Antibody Fv variants against an alphaproteobacterial DNA primase

The target was DNA primase from Alphaproteobacteria.

Target sequence: MSGLYSGGQPDRLRRVDFAAINRAALRNALGVVRGLLPDGRLEGHEYAFRNPLRPDKRFGSAKVNILNGRWADFATGDGGGDLVSLAAFVSGLPQREAAIRLAQSLGVSPWA

Starting Fv, numbered sequentially along each chain: VH: QVQLQQPGAELVKPGASVKLSCKASGYTFSYYNLHWVKQRPGHGLEWIGEIDNILNVLNYNEKIQKKATLTADKSSSTAFMQLSSLTSEDSAVYYCARQQRGRVLAVWGAGTTVTVSS VL: DILLTQSPAILSVSPGERVSFSCRASQSVDNYLHWYQQRTNGSPRLLIKYASTLVSGIPSRFSGSGSGTDFTLSINSVESEDIANYYCQQNDLLPLTFGSGTKLEIK

In silico complex, binder last:
């Protein structure tokens, strides 16, 4: 058997527990952001990174707070309130799919 | 310049295994997902699976018999697909392809031709 | 799985003619439908992404249209270099699936 089955529901129809996934991600926030953005640099409680949508020569316009998961690129206006949204941004996947994959990587169930 | 380098050919015996490589260059390997696609002579294209280097997961085509095991070595920027228990139906060209942002397969290797012959 | 049905299997046209390739999905894929060209002994080459967006470096004679379940790739004036197989591919749901292809021949 592969995947997570619950009462015969197909995975694509199940509700994702975004809050639980975000809580699990925050328990290892530095590990998560280093995995997503391996060339970044921790500066206090903020992890500075190169925005993957904007190749530029200047490092550090984009940051994620490892205490709460909020992130922004102050040069482009991109941003989000949690690590799931960051994962979706970096991967270019829909938020639901990024959340499911992030949960899988963290070893937690994505389902509500 | 973005490239995916694959060996051109592999000749293998039925029942054996083969490990195909896809060496990436010209970009940061860990920022892009890699996909594997099979094409038998006279047949269309069949998706085998992907390595999600960003979120660190593997996805396989669960609707076919699993023949493939996907791995990657990030230090060498190389993805691998091992094919096991080979039969003549596994004779095909195997492509690796890089996912562009937005889930599009924009960069393809030249393919490895696997020939399974007794 | 989302089945992509391409028709016809073979298109035979004269140089300079307009040609259209059809792809029908078994369920809606919104605009997550892409078109590839594959010449003999070549790798797939992305032509159109997201149903209608022409990829940089692809000649402007190629265009795409459609959404949901019905999609069309068009070449407004076929050239001899366009002899190839053409495939549609969806990435709305895993597994990724490809159509069976349409071969373009020049009379």
């Amino acid at each position: 058997m592969s995947g997570l089955y619950s009462g015969g529901q197909p995975d694509r129809l199940r509700r994702v527990d975004f809050a639980a996934i975000n809580r699990a991600a925050l328990r290892n926030a530095l590990g998560v952001v280093r995995g997503l953005l391996p060339d970044g640099r921790l500066e206090g409680h903020e992890y500075a990174f190169r925005n993957p949508l904007r190749p530029d020569k200047r490092f550090g316009s984009a940051k994620v707070n490892i205490l709460n998961g909020r992130w922004a690129d102050f040069a482009t206006g991109d941003g989000g309130g949690d690590l799931v949204s960051l994962a979706a941004f970096v991967s270019g996947l829909p938020q639901r799919e990024a959340a499911i994959r992030l949960a899988q990587s963290l070893g937690v169930s994505p389902w509500a | 310049q973005v490239q995916l380098q694959q060996p051109g050919a592999e000749l293998v015996k039925p029942g054996a295994s083969v490990k195909l490589s896809c060496k990436a260059s010209g970009y940061t390997f860990s920022y892009y997902n890699l996909h594997w696609v099979k094409q038998r002579p006279g047949h269309g294209l069949e998706w085998i699976g992907e390595i999600d280097n960003i979120l660190n997961v593997l996805n396989y085509n669960e609707k076919i018999q699993k023949k493939a095991t996907l791995t990657a070595d990030k230090s060498s920027s190389t993805a691998f697909m091992q094919l096991s228990s080979l039969t003549s139906e596994d004779s095909a060209v195997y492509y690796c392809a890089r996912q562009q942002r937005g889930r599009v397969l924009a960069v393809w290797g030249a393919g490895t031709t696997v020939t399974v012959s007794s | 799985d989302i089945l992509l049905t391409q028709s016809p299997a073979i298109l035979s046209v004269s140089p300079g003619e307009r040609v259209s390739f059809s792809c029908r999905a078994s369920q809606s894929v919104d605009n997550y439908l892409h078109w590839y060209q594959q010449r003999t002994n070549g790798s797939p080459r992305l032509l159109i992404k997201y149903a209608s967006t022409l990829v940089s470096g692809i000649p402007s004679r190629f265009s795409g249209s459609g959404s949901g379940t019905d999609f069309t790739l068009s070449i407004n004036s076929v050239e001899s270099e366009d002899i190839a197989n053409y495939y549609c591919q969806q990435n709305d749901l895993l597994p990724l699936t490809f159509g069976s292809g349409t071969k373009l021949e020049i009379k």

All structures and binding effects described here were computed, and experiments would be needed to confirm them.

The first variant combined VH Y31H and I54V. Y31 had rested against target P38 and hydrogen-bonded to D39, while I54 lay against target V90 and S91. The modelled interaction became much weaker. No reliable binding arrangement emerged, so the effects of the two smaller side chains could not be separated.

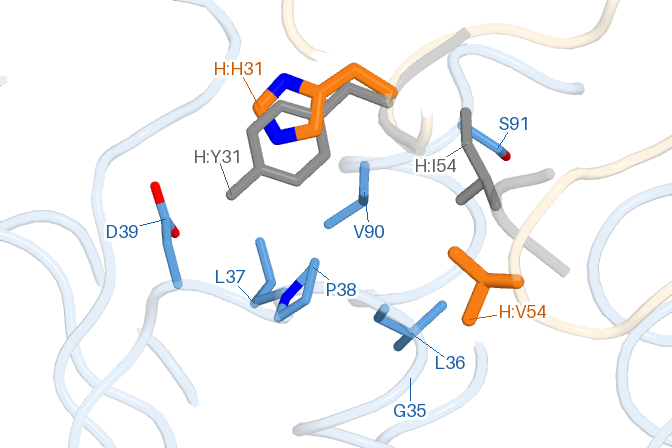
VH Y31H and I54V are overlaid on the earlier pose near target P38, D39, V90 and S91, with old side chains gray, new ones orange and target residues blue. Dashes in these pictures mark polar contacts in a single prediction; the text follows the consensus of the predictions, so the two can differ.

VH V57I was next paired with VH R103Q. V57 had contacted target R101, Q104 and S105, and R103 had lain against target L93 while forming a salt bridge with E97. This pair also greatly weakened the modelled interaction, leaving the Fv's placement uncertain. Losing the charge opposite E97 was a plausible cause, though that change was not isolated.

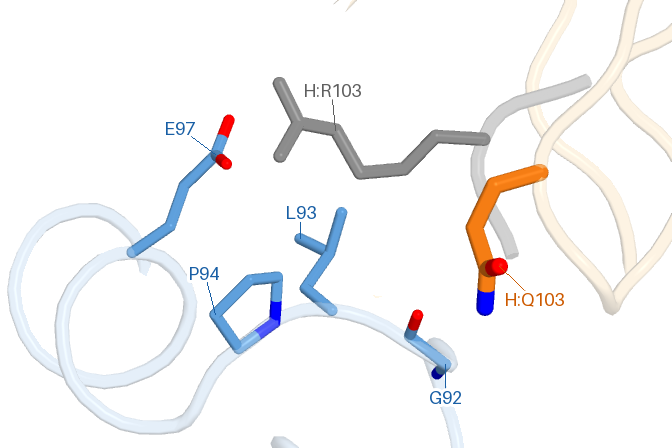
VH R103Q is overlaid on the earlier pose beside target L93, P94 and E97.

Another variant of the starting design carried VH Y31R and L55Q. Y31 had met target P38 and D39; L55, in CDR-H2, had touched target S91, A98 and R101, with a backbone hydrogen bond to S105. The modelled interaction grew stronger, and this variant became the reference. In a shifted pose, R31 formed a salt bridge with D39, while Q55 hydrogen-bonded to S91 and the A98 backbone and stayed against A98 and R101. Either the charge pairing or the new hydrogen bonds could have helped.

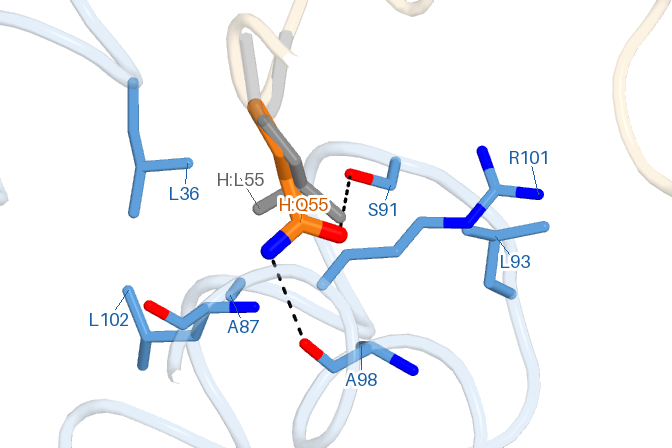
VH L55Q is shown among target S91, A98 and R101.

VH Q55F then replaced that glutamine beside target S91, A98 and R101, and VL L93E replaced a leucine that had leaned on target R12. Together they strengthened the modelled interaction, and both entered the reference. The pose shifted, with F55 nestled among target L36, A87, S91, A98, R101 and L102 and its backbone hydrogen-bonded to S105. VL E93 kept the R12 contact and added a salt bridge. VL Q27 also reached R12, while VH V57 lost contact with target R101. The aromatic ring probably filled a largely nonpolar pocket better, but the new salt bridge may have shared the credit.

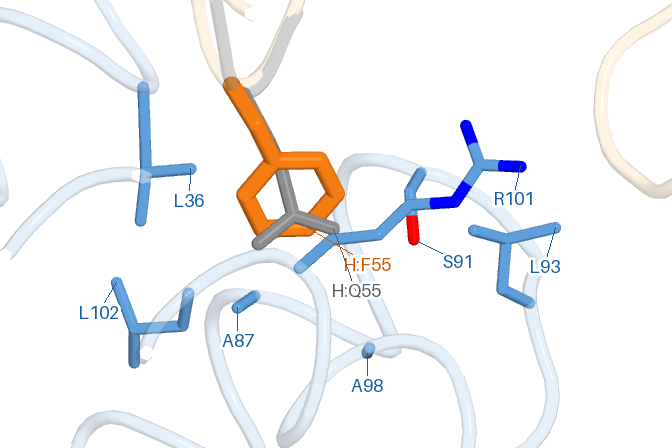
VH Q55F is shown with target L36, A87, S91, A98, R101 and L102.

VH D52N neutralized an aspartate that had formed a salt bridge with target R101. The result was a far weaker modelled interaction. The pose moved, and N52 only grazed the arginine. Because asparagine is close to aspartate in size, the negative charge appeared to be what mattered.

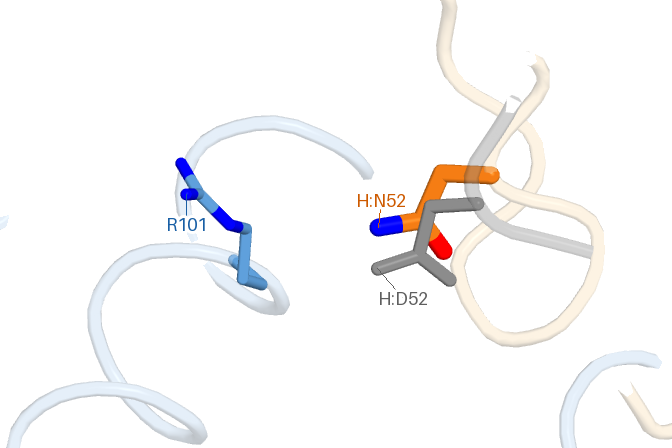
VH D52N is shown beside target R101.

VH N33E put an acid at a CDR-H1 position that had only brushed target R101. The modelled interaction weakened sharply, although E33 made a salt bridge with that arginine and VH D52 gained packing against it. These contacts did not explain the loss. One possibility was that another carboxylate near VH E50 and D52 cost more in repulsion and lost hydration than it returned.

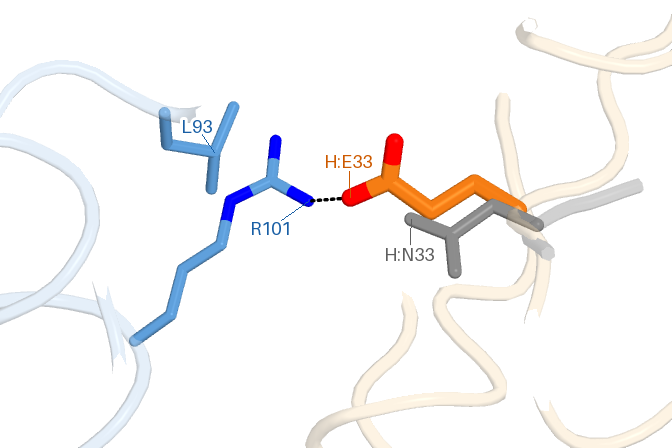
VH N33E is shown with target L93 and R101.

In CDR-H3, VH G102A added a methyl group to a glycine whose backbone had hydrogen-bonded to the backbone of target S91. The modelled interaction was weaker than in the reference. A102 held no lasting contact with the target, and VL Q27 parted from target R12. The close backbone approach probably depended on glycine's small size or conformational freedom.

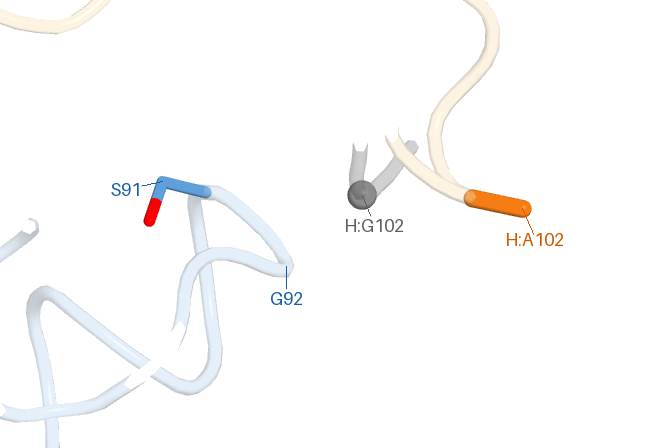
VH G102A is shown next to target S91 and G92.

VH E50M exchanged another salt-bridge partner of target R101 for an uncharged side chain. This left the modelled interaction much weaker, with no dependable pose. Methionine cannot supply an ion pair, which suggested that the arginine needed VH E50 as well as D52.

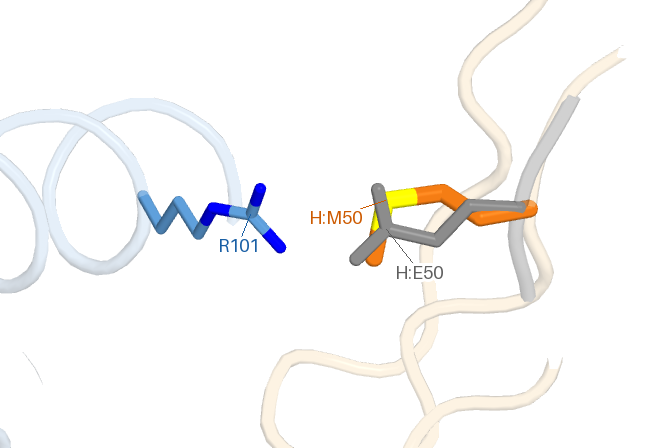
VH E50M is overlaid on the earlier pose beside target R101.

VH I54Y and L58F brought aromatic rings into CDR-H2, where I54 had sat against target S91 and L58 had made marginal contact with target Q104. A much weaker modelled interaction followed, and the complex could not be placed with confidence. Crowding was possible, but neither ring could be singled out.

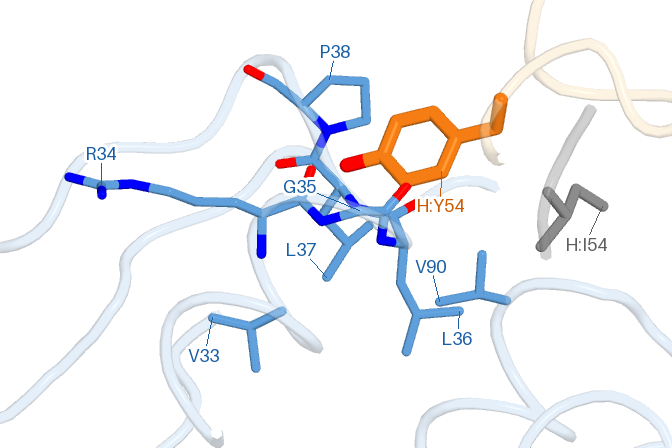
VH I54Y is overlaid on the earlier pose near target G35, L36, P38 and V90.

VL L94E altered a CDR-L3 leucine that had scarcely reached target R101. The modelled interaction got weaker. E94 formed a salt bridge with the arginine but also sat close to target E97. Elsewhere, VH R31 gained contact with target P38 and VL Q27 lost target R12. Repulsion from E97 may have outweighed the new attraction.

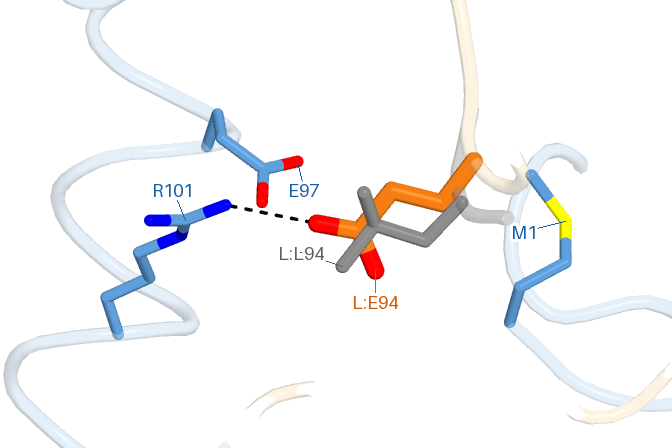
VL L94E is shown with target M1, E97 and R101.

VH I54V was combined with VL L94Y, shortening the residue against target S91 and enlarging the one at the fringe of target R101. Relative to the reference, the modelled interaction was far weaker. Without a trustworthy pose, contacts offered no explanation, and either change could have been responsible.

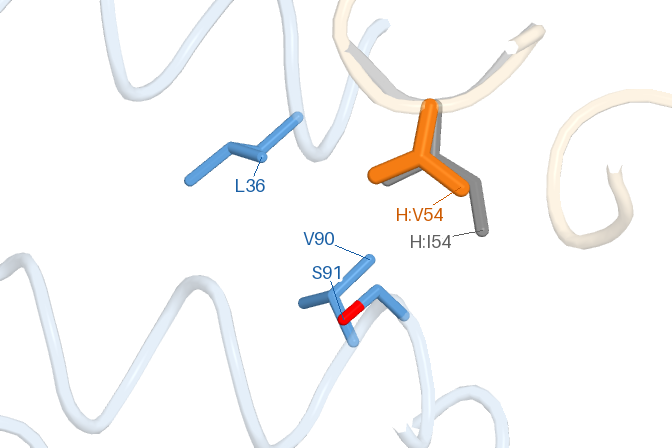
VH I54V is shown near target L36, V90 and S91.

VH N56G removed a side chain that had made no persistent contact with the target. The modelled interaction became much weaker. G56 made no steady contact either, but the pose shifted and VH R103 lost its salt bridge to target E97. Asparagine may have supported the shape of CDR-H2, which a flexible glycine would hold less well.

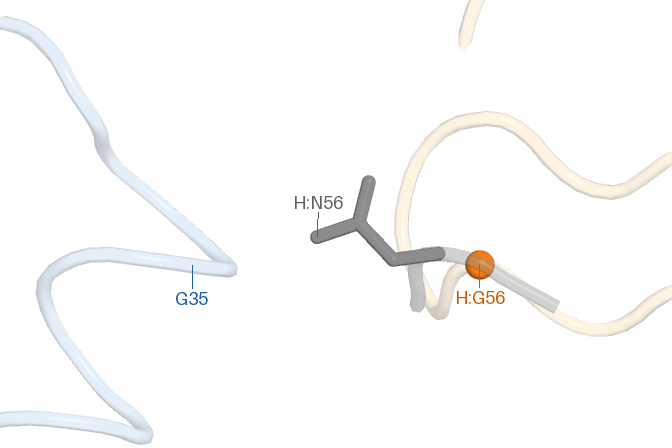
VH N56G is shown near target G35.

VH G102L placed a bulky side chain on the residue whose backbone had bonded to that of target S91. It weakened the modelled interaction greatly. The hydrogen bond disappeared, and the leucine merely skimmed target G92. Alongside the milder loss with alanine, this suggested that the loop had little room for a side chain here.

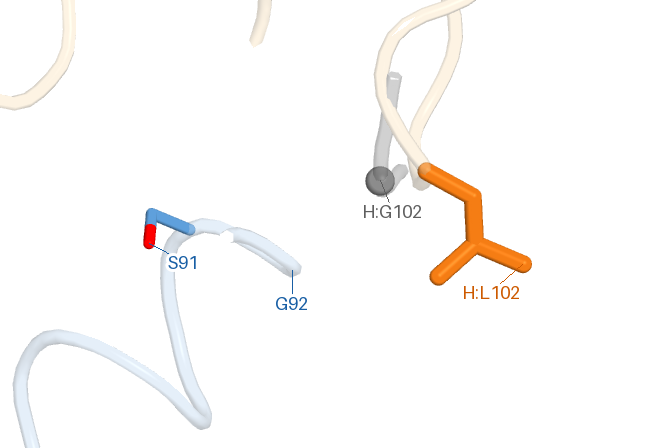
VH G102L is shown next to target S91 and G92.

VH N56G and V57I were then made together. N56 had lacked a stable target contact, while V57 had rested on target Q104 and S105. The modelled interaction came out far weaker, and the binding geometry was unresolved. N56G had been damaging alone and could have accounted for this result.

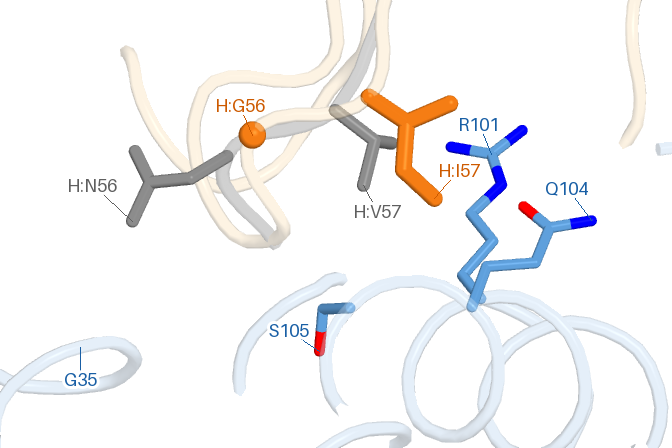
VH N56G and V57I are shown with target G35, R101, Q104 and S105.

Another variant joined VH I54V to VL E93M. I54 had contacted target S91, and E93 had both touched target R12 and paired with its charge. The changes made the modelled interaction weaker. V54 only brushed target G35 and L36, while M93 stayed against R12 without a salt bridge. Both losses could have contributed. Every variant containing I54V had fared poorly, but that change was never made alone.

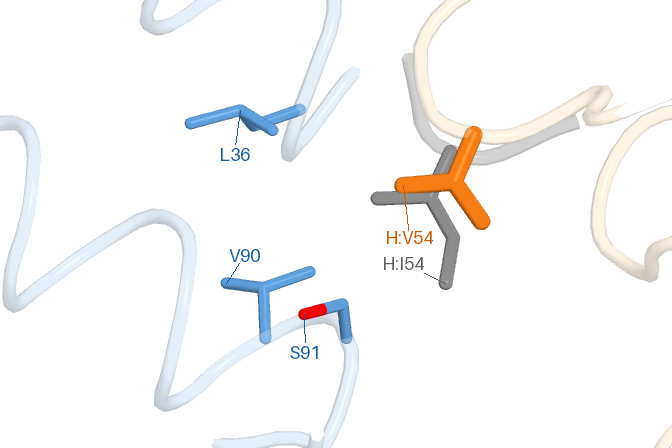
VH I54V is shown with target L36, V90 and S91.

VH V57I was made by itself, enlarging the valine that had lain on target Q104 and S105. The modelled interaction became stronger, and the change was kept. I57 retained those contacts and also reached target R101, probably because its extra carbon spanned the gap left by the earlier shift in pose. This pointed to N56G, and less directly to VH R103Q on the starting design, as the liabilities in the earlier pairings.

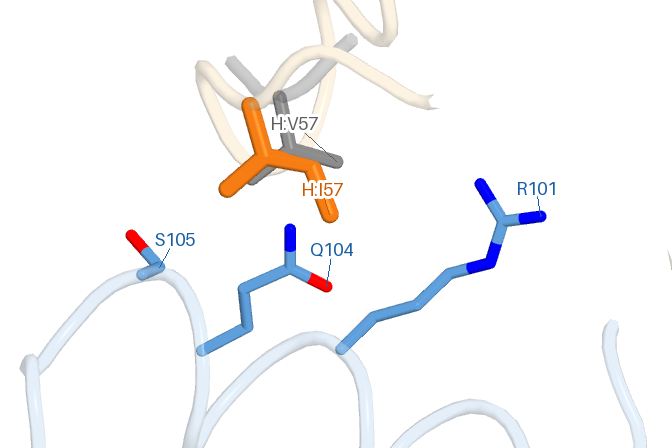
VH V57I is shown against target R101, Q104 and S105.

That variant was the best overall, carrying VH Y31R, L55F and V57I with VL L93E. Its modelled interaction was much stronger than that of the starting design, and its interface was predicted with confidence.

Final Fv: VH: QVQLQQPGAELVKPGASVKLSCKASGYTFSRYNLHWVKQRPGHGLEWIGEIDNIFNILNYNEKIQKKATLTADKSSSTAFMQLSSLTSEDSAVYYCARQQRGRVLAVWGAGTTVTVSS VL: DILLTQSPAILSVSPGERVSFSCRASQSVDNYLHWYQQRTNGSPRLLIKYASTLVSGIPSRFSGSGSGTDFTLSINSVESEDIANYYCQQNDELPLTFGSGTKLEIK

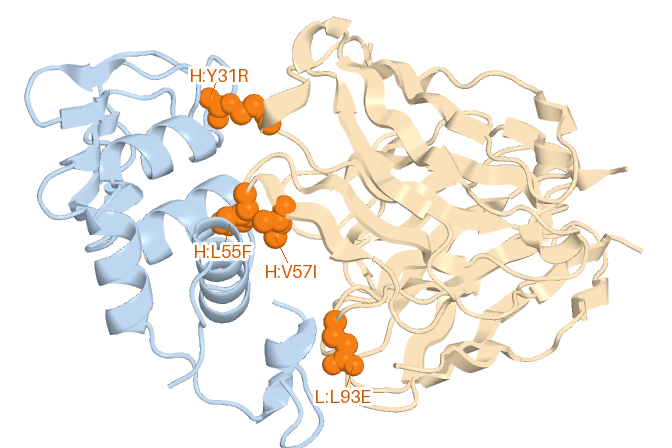
The final complex is shown with the target pale blue, the Fv pale orange and the side chains that differ from the start as orange spheres.

The predictions favored an interface built around target R101, with acids at VH 50 and 52 to pair with its charge. Beside it, they favored phenylalanine at VH 55 in the pocket lined by target L36, A87, A98 and L102, and isoleucine at VH 57 across target R101, Q104 and S105. VH I54 lay against target S91, and the VH L58 backbone hydrogen-bonded to target Q104. In CDR-H3, the preferred design kept VH R101 against target L53 and G92 and bonded to the F89 backbone, glycine at VH 102 for its backbone bond to target S91, and VH R103 opposite target E97. Complementary charges at VH 31 and VL 93, facing target D39 and R12, were also favored, although these and F55 arrived only in paired changes.

The predictions argued against neutralizing VH E50 or D52, adding acids at VH 33 or VL 94, giving VH G102 a side chain, or putting glycine at VH 56. Replacing VH I54 also looked unfavorable, on the less direct evidence of paired changes. Around target R101, added nonpolar contact served the modelled interaction better than added salt bridges.